The target is a DUF4145 domain-containing protein from Candidatus Berkelbacteria.

Target sequence: MGFWGWLFGVSGHKKIDIDWLEIESRQRQIEALPKQGQLGYKQAIVEYDKLIDGLMKELITGTTFAERLKGLRAKFPKGLYSSLWKAHIKRNELVHDSGSYVADWELMDFMRSYRDSVSFLRSLSIR

Starting nanobody, numbered sequentially along the chain: QVQLVESGGGLVQAGGSLRLSCAASRRSFFLLTMAWFRQAPGKEREFVAKIGGSGDVTTYGDSVKGRFTISRDNAEYLVYLQMDSLKPEDTAVYYCAARETFSARLTAEEYKYWGQGTQVTVSS

Predicted starting complex, target first:
Amino acid sequence: MGFWGWLFGVSGHKKIDIDWLEIESRQRQIEALPKQGQLGYKQAIVEYDKLIDGLMKELITGTTFAERLKGLRAKFPKGLYSSLWKAHIKRNELVHDSGSYVADWELMDFMRSYRDSVSFLRSLSIR
Amino acid sequence: QVQLVESGGGLVQAGGSLRLSCAASRRSFFLLTMAWFRQAPGKEREFVAKIGGSGDVTTYGDSVKGRFTISRDNAEYLVYLQMDSLKPEDTAVYYCAARETFSARLTAEEYKYWGQGTQVTVSS
């Protein structure tokens, strides 16, 4: 609360404005991709990574996914932070070698990590 | 690295209709929030409408709600603005815009990619 808040009796801290209807729409699109098989799963991971990065851009400054995620480390649950990092590293590998095989259970785990991260980031933006 | 090209502008009489189109250059079109803005001479750029990636989440500016409809064709990488019941005050250059971010703010600063604009003139 700064001088302006004192002078006018108004809180100076704004809520973060994220269009959660659009996020939910994007999640539905991404979650439908695995129905197309292994390639659909890989595309879903790439698109989820972009979704998370777009959310982080609304919450913290930084020029890369890694910088933004490191900046949020103190707020993330420890296990989820590690899981999101692993998913992001795998996404980078998939972008460089799109033909590599990844086990279905591993792809499912990465999808869960992204899904949980969206939920967590939502909890931060409401505060 | 998204290129946007508007078309469909022109001169129309008050009460008439016009449909604007915006063609996008990239396969990742469905990930983009697409919007229309307009700018009349001597005025700031005004939000008109936006549409989320799936096409099922839309928002309209108060001055156009009920008269304008935004839609998208993800297979053809097109966004449309159907403008019905046009008024002289709708006269402006109309811009297609896109962003990868998720701000709820309706301001031009939230949009990264812009078209060159198409003129719409509504005569009385």

All structures here were computed rather than measured, so every effect on binding is a prediction.

## Candidate 1: G53T/V57K

G53T/V57K changed two CDR2 residues: G53, whose backbone hydrogen-bonded to target E22, and V57, which rested against target L21. The pair was classed as affinity-reducing in the prediction, and the starting design remained the parent sequence. The variant could not be placed reliably on the target. Crowding at 53 or a charge beside L21 could have been responsible.

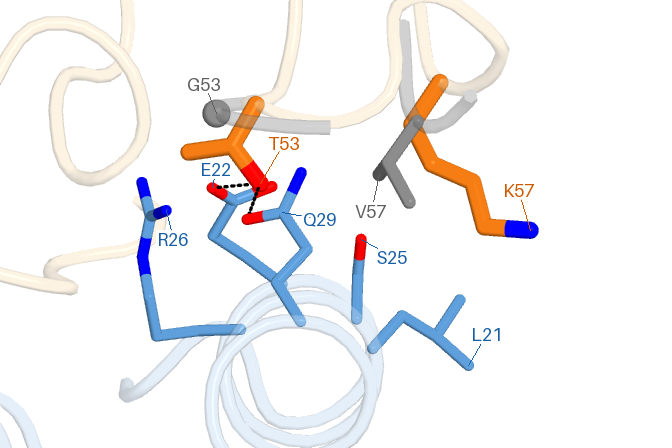
G53T/V57K near target L21, E22 and R26, with old side chains in gray, new ones in orange and target residues in blue. Dashes in these pictures mark polar contacts in a single prediction; the text counts only contacts that most of the models share.

## Candidate 2: D56N/S103G

In the parent sequence, D56 hydrogen-bonded to target S25 and formed a salt bridge with target R28, while the backbone of CDR3 residue S103 bonded to target E58. D56N/S103G made predicted binding essentially no different and was not kept. Both hydrogen bonds survived, and binder S54 gained contacts with target S25 and Q29. The salt bridge disappeared, suggesting that it was dispensable or that its loss was offset.

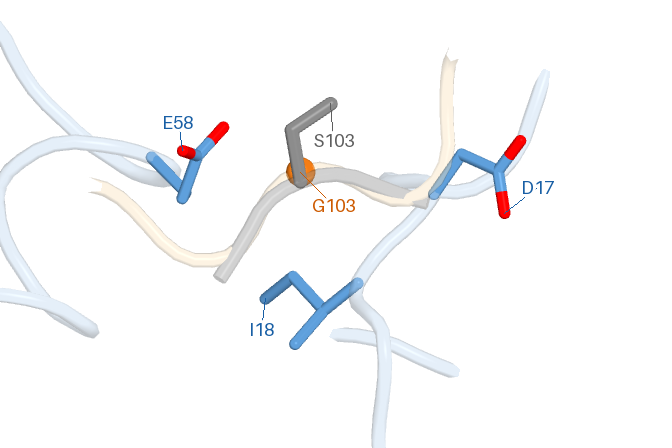
S103G beside target D17, I18 and E58.

## Candidate 3: F102S

F102S removed a CDR3 ring that lay against target E22, I23, R26, L51 and G54, at a position whose backbone bonded to target D19 and E58. The mutation was predicted to disfavor complex formation and was dropped. No dependable binding geometry emerged. Serine was probably too small and polar for this largely hydrophobic patch between helices.

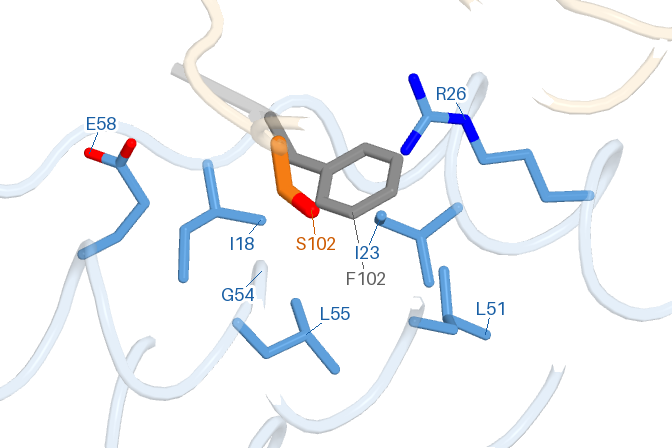
F102S among target I23, R26, L51, G54 and L55.

## Candidate 4: V57L/F102H

V57L/F102H enlarged the side chain on target L21 and put an imidazole where the phenyl ring had met target I23 and L51. Afterward, the binder was expected to hold the target more loosely than the parent sequence did, so neither mutation was retained. Its placement was uncertain. Burying a polar histidine is a plausible cost, although V57L may have contributed.

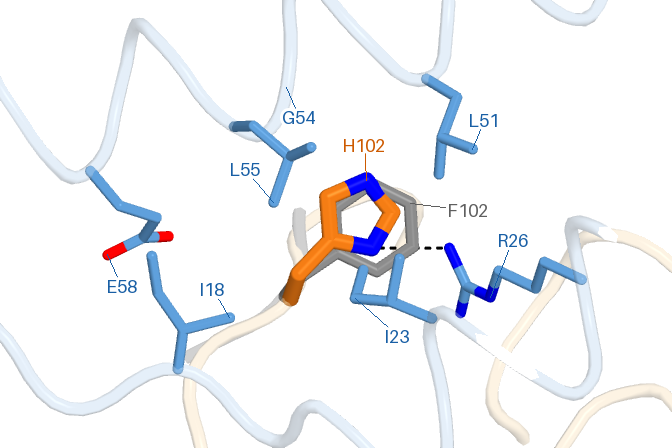
F102H with target I23, R26, L51 and E58.

## Candidate 5: R105T

R105T replaced a CDR3 arginine that only grazed target D17 and E58. It came out as affinity-neutral in the model and was not adopted. T105 still brushed D17, binder S54 gained contacts with target S25 and Q29, and binder A104 lost its packing against target I18. The arginine apparently contributed little in this background.

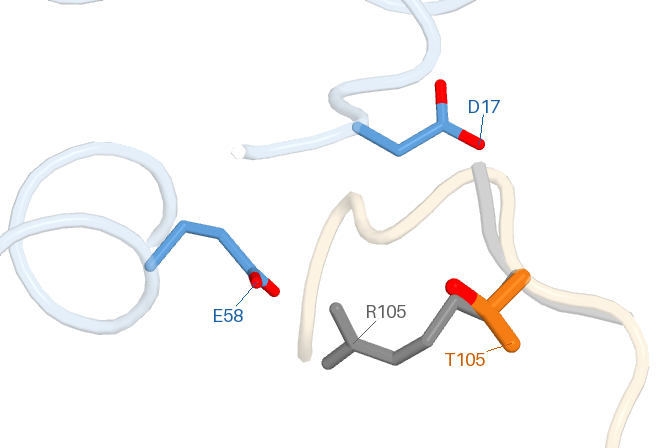
R105T next to target D17 and E58.

## Candidate 6: F102L

F102L exchanged the ring contacting target E22, I23, R26, L51 and G54 for a branched aliphatic side chain. It made predicted binding stronger, and this variant became the parent sequence. L102 kept the backbone bonds to target D19 and E58 and nestled against I23, G54 and L55. Leucine probably fitted the patch better while keeping it covered with nonpolar surface. The shifts at binder S54 and A104 seen with the neutral R105T recurred, so they are unlikely to explain the gain.

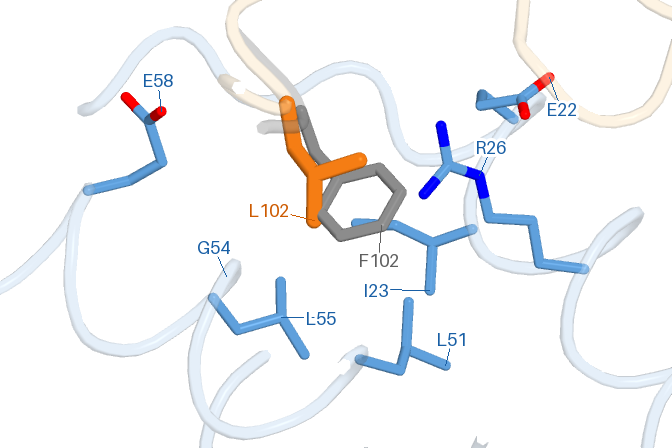
F102L among target I23, R26, L51, G54 and L55.

## Candidate 7: A104W/R105K

A104W/R105K altered two CDR3 neighbors. A104 paired its backbone with that of target D17 and lay against D17 and D19; R105 now leaned on D17 and formed a salt bridge with target E58. The mutations were predicted to strongly disfavor complex formation and were discarded. The model settled on no reliable arrangement. A bulky indole may have disrupted the backbone pairing, or lysine may have failed to reproduce the arginine's contacts.

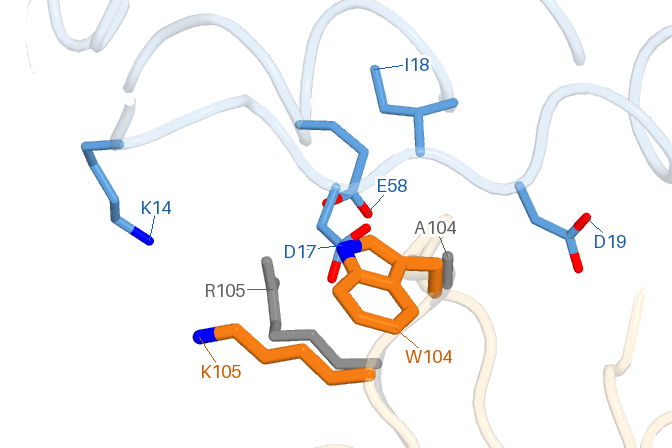
A104W/R105K superimposed on the parent sequence's pose, near target D17, D19 and E58.

## Candidate 8: S54T/L102K

S54T/L102K added a methyl group to a CDR2 serine that hydrogen-bonded to target E22, S25 and Q29, and replaced the leucine on target I23, G54 and L55. With these mutations, the modelled binder held on far more loosely than the parent sequence, which was retained. Its position was unresolved. A charge in the hydrophobic patch is the likelier cause, but S54T was not tested alone.

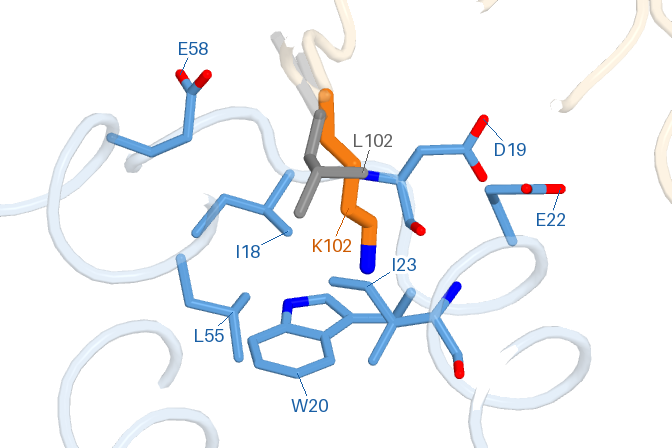
L102K overlaid on the parent sequence's pose, with target I23, L55 and E58.

## Candidate 9: V57R

V57R put a long, charged side chain where valine touched target L21 and E22. The prediction classed it as strongly affinity-reducing, and it was rejected. There was no trustworthy complex to inspect. Although E22 offered an opposite charge, compact nonpolar contact with L21 seems to have mattered more, which also fits the result for G53T/V57K.

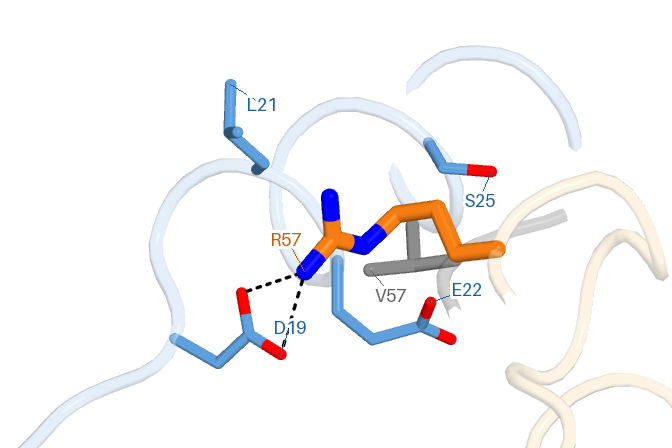
V57R beside target D19, L21, E22 and S25.

## Candidate 10: S103Y

S103Y introduced a phenol ring at a serine that by now only skimmed target D17, D19 and E58. It made computed binding much weaker and was dropped. The binder found no well-defined position. Lying between two residues whose backbones bonded to the target, position 103 may have had little freedom to make room for a ring.

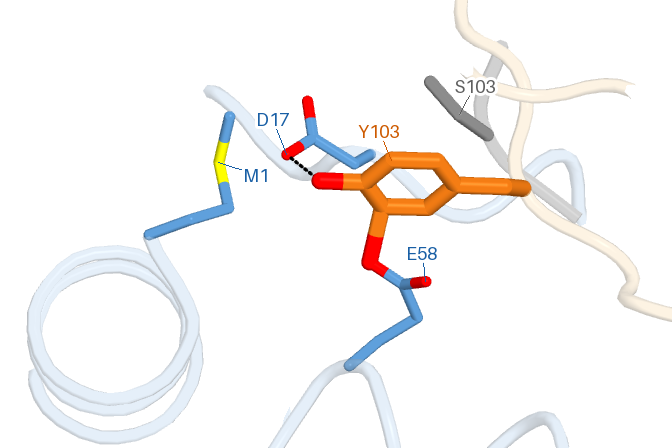
S103Y near target M1, D17 and E58.

## Candidate 11: L31E/K50I

L31E/K50I changed CDR1 and CDR2 together. Binder L31 made a backbone hydrogen bond to target R26 and rested on the target's K50, while the binder's own K50 formed a salt bridge with target D19. In the model, the pair heavily disfavored complex formation, and it was not kept. No convincing complex emerged. Isoleucine cannot make that salt bridge, and glutamate might be repelled by target E47, but the two effects could not be separated.

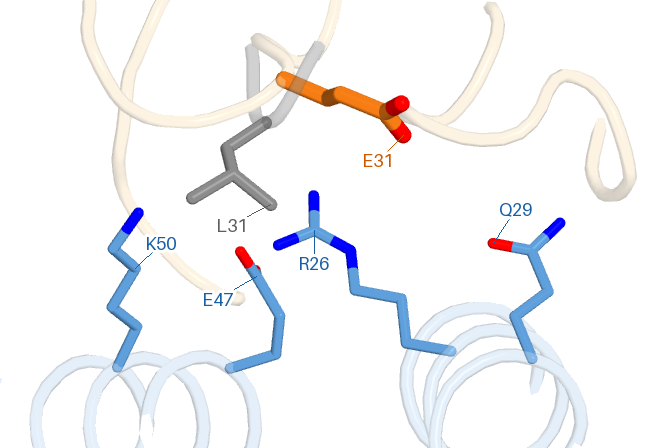
L31E placed on the parent sequence's pose, near target R26, E47 and K50.

## Candidate 12: F30H

F30H changed a CDR1 phenylalanine that had no persistent contact with the target. After this mutation, the binder was predicted to grip far more tightly than the parent sequence, which it replaced. H30 hydrogen-bonded to target E47. The gain probably came from giving that carboxylate a hydrogen-bond donor, which a phenyl ring cannot supply, without sacrificing an existing contact.

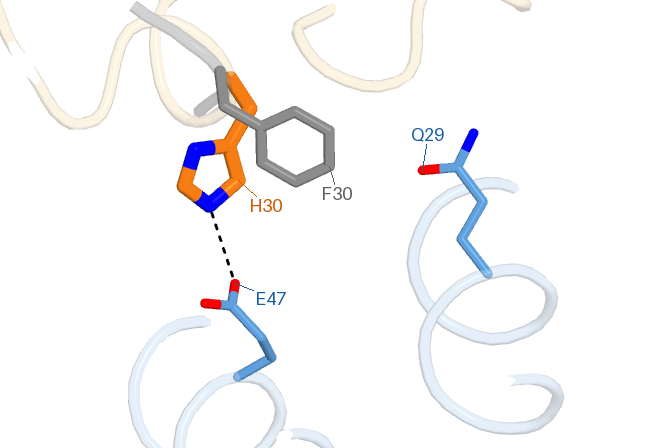
F30H with target Q29 and E47.

## Candidate 13: G53W

G53W placed the largest side chain on the glycine whose backbone bonded to target E22. Its computed effect was strongly affinity-reducing, so glycine stayed. W53 preserved the backbone bond and added packing against target E22 and R26, but binder H30 lost its bond to target E47. The indole may have shifted the neighboring CDR1 loop, costing more than the added packing returned.

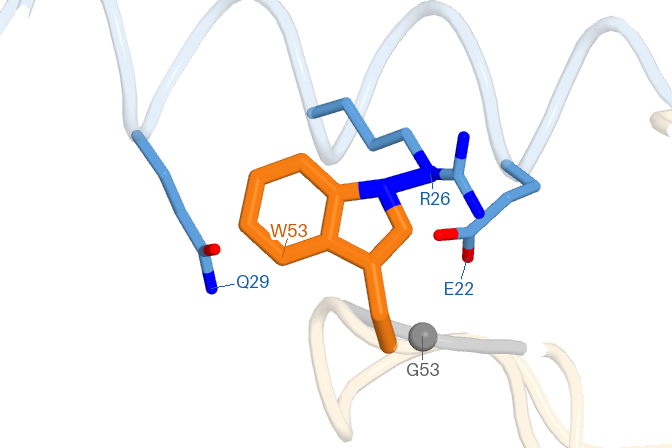
G53W beside target E22, R26 and Q29.

## Candidate 14: S103T/A104K

S103T/A104K altered the serine that lightly touched target D17, D19 and E58, and the alanine that sat against D17 and D19, backbone-paired with D17. Together they made predicted binding stronger, and both entered the parent sequence. T103 remained peripheral, now also brushing target I18, and K104 kept the alanine's contacts. These contacts do not explain the gain. Lysine may have complemented the acidic loop, although no salt bridge appeared, or threonine may have stiffened CDR3.

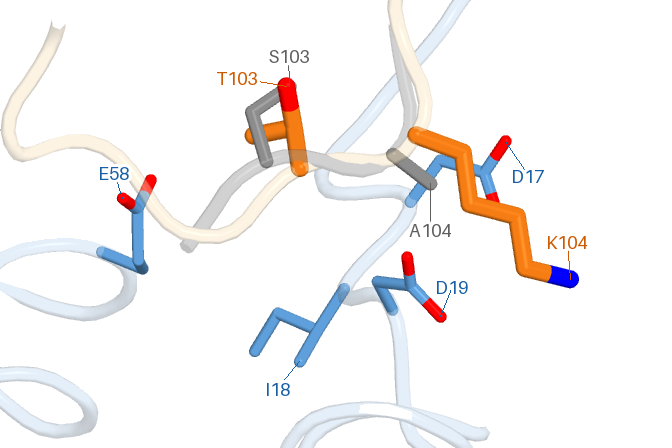
S103T/A104K along target D17, I18, D19 and E58.

## Candidate 15: T101S

T101S removed a methyl group from a CDR3 residue in marginal contact with target E58. By prediction, it likely left complex formation unaffected, and threonine was kept. S101 did form a hydrogen bond to E58, but such a bond may gain little over the ones both groups would make with water.

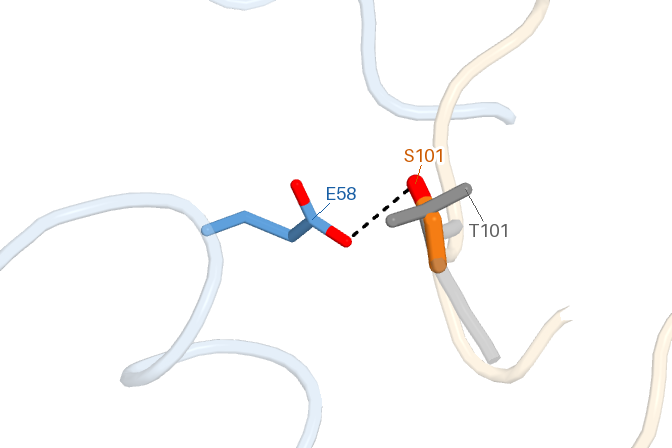
T101S next to target E58.

## Candidate 16: L102F/K104A

L102F/K104A restored two starting residues where leucine contacted target I23, G54, L55 and E58 and lysine lay along target D17 and D19. The resulting binder was expected to hold on more loosely than the parent sequence and was set aside. F102 regained target E22, R26 and L51 but lost L55, A104 matched the lysine's contacts, and binder L31 recovered its backbone bond to R26. Broader contact thus did not mean better predicted binding. This agrees with the earlier preference for leucine, although losing the lysine may also have mattered.

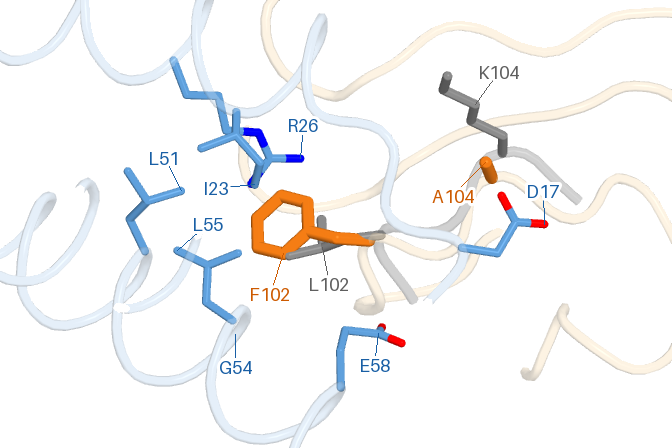
L102F/K104A with target D17, I23, R26, L55 and E58.

## The resulting design

The best design was candidate 14, carrying F30H/F102L/S103T/A104K. It was predicted to bind far better than the starting nanobody, and its interface was modelled with confidence.

Final sequence: QVQLVESGGGLVQAGGSLRLSCAASRRSFHLLTMAWFRQAPGKEREFVAKIGGSGDVTTYGDSVKGRFTISRDNAEYLVYLQMDSLKPEDTAVYYCAARETLTKRLTAEEYKYWGQGTQVTVSS

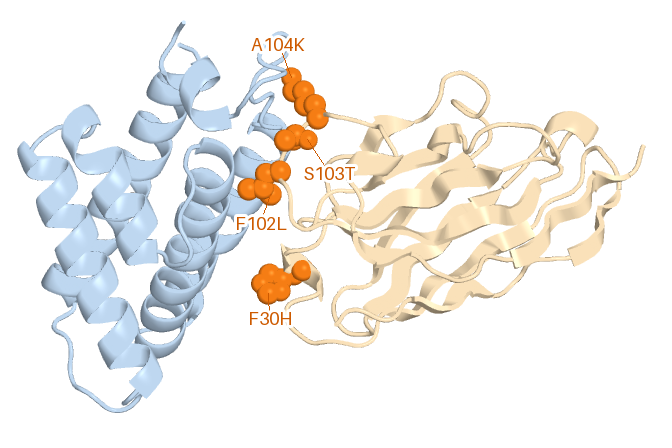
The whole final complex, with the target in pale blue, the binder in pale orange and side chains that differ from the start as orange spheres.

## What this target wants from a binder

The predictions favor a medium-sized aliphatic side chain at binder position 102, seated against target I23, G54 and L55, with backbone bonds to D19 and E58. Leucine did better than phenylalanine, whereas serine, and pairs that included histidine or lysine there, fared worse. Alongside it, they favor backbone pairing between binder 104 and target D17, with T103 and K104 supported as a combination.

In CDR1, they favor a hydrogen-bond donor at position 30 for target E47, where histidine gave the largest predicted gain. In CDR2, the best model retained binder K50 against target D19, glycine at 53, small polar residues at 54 and 56 around target S25, and a compact valine at 57 on target L21.

The predictions argue against large aromatics at 53 and 103 and against arginine at 57. Tryptophan at 104, glutamate at 31 and loss of binder K50 are also suspect, though each was seen only alongside another mutation.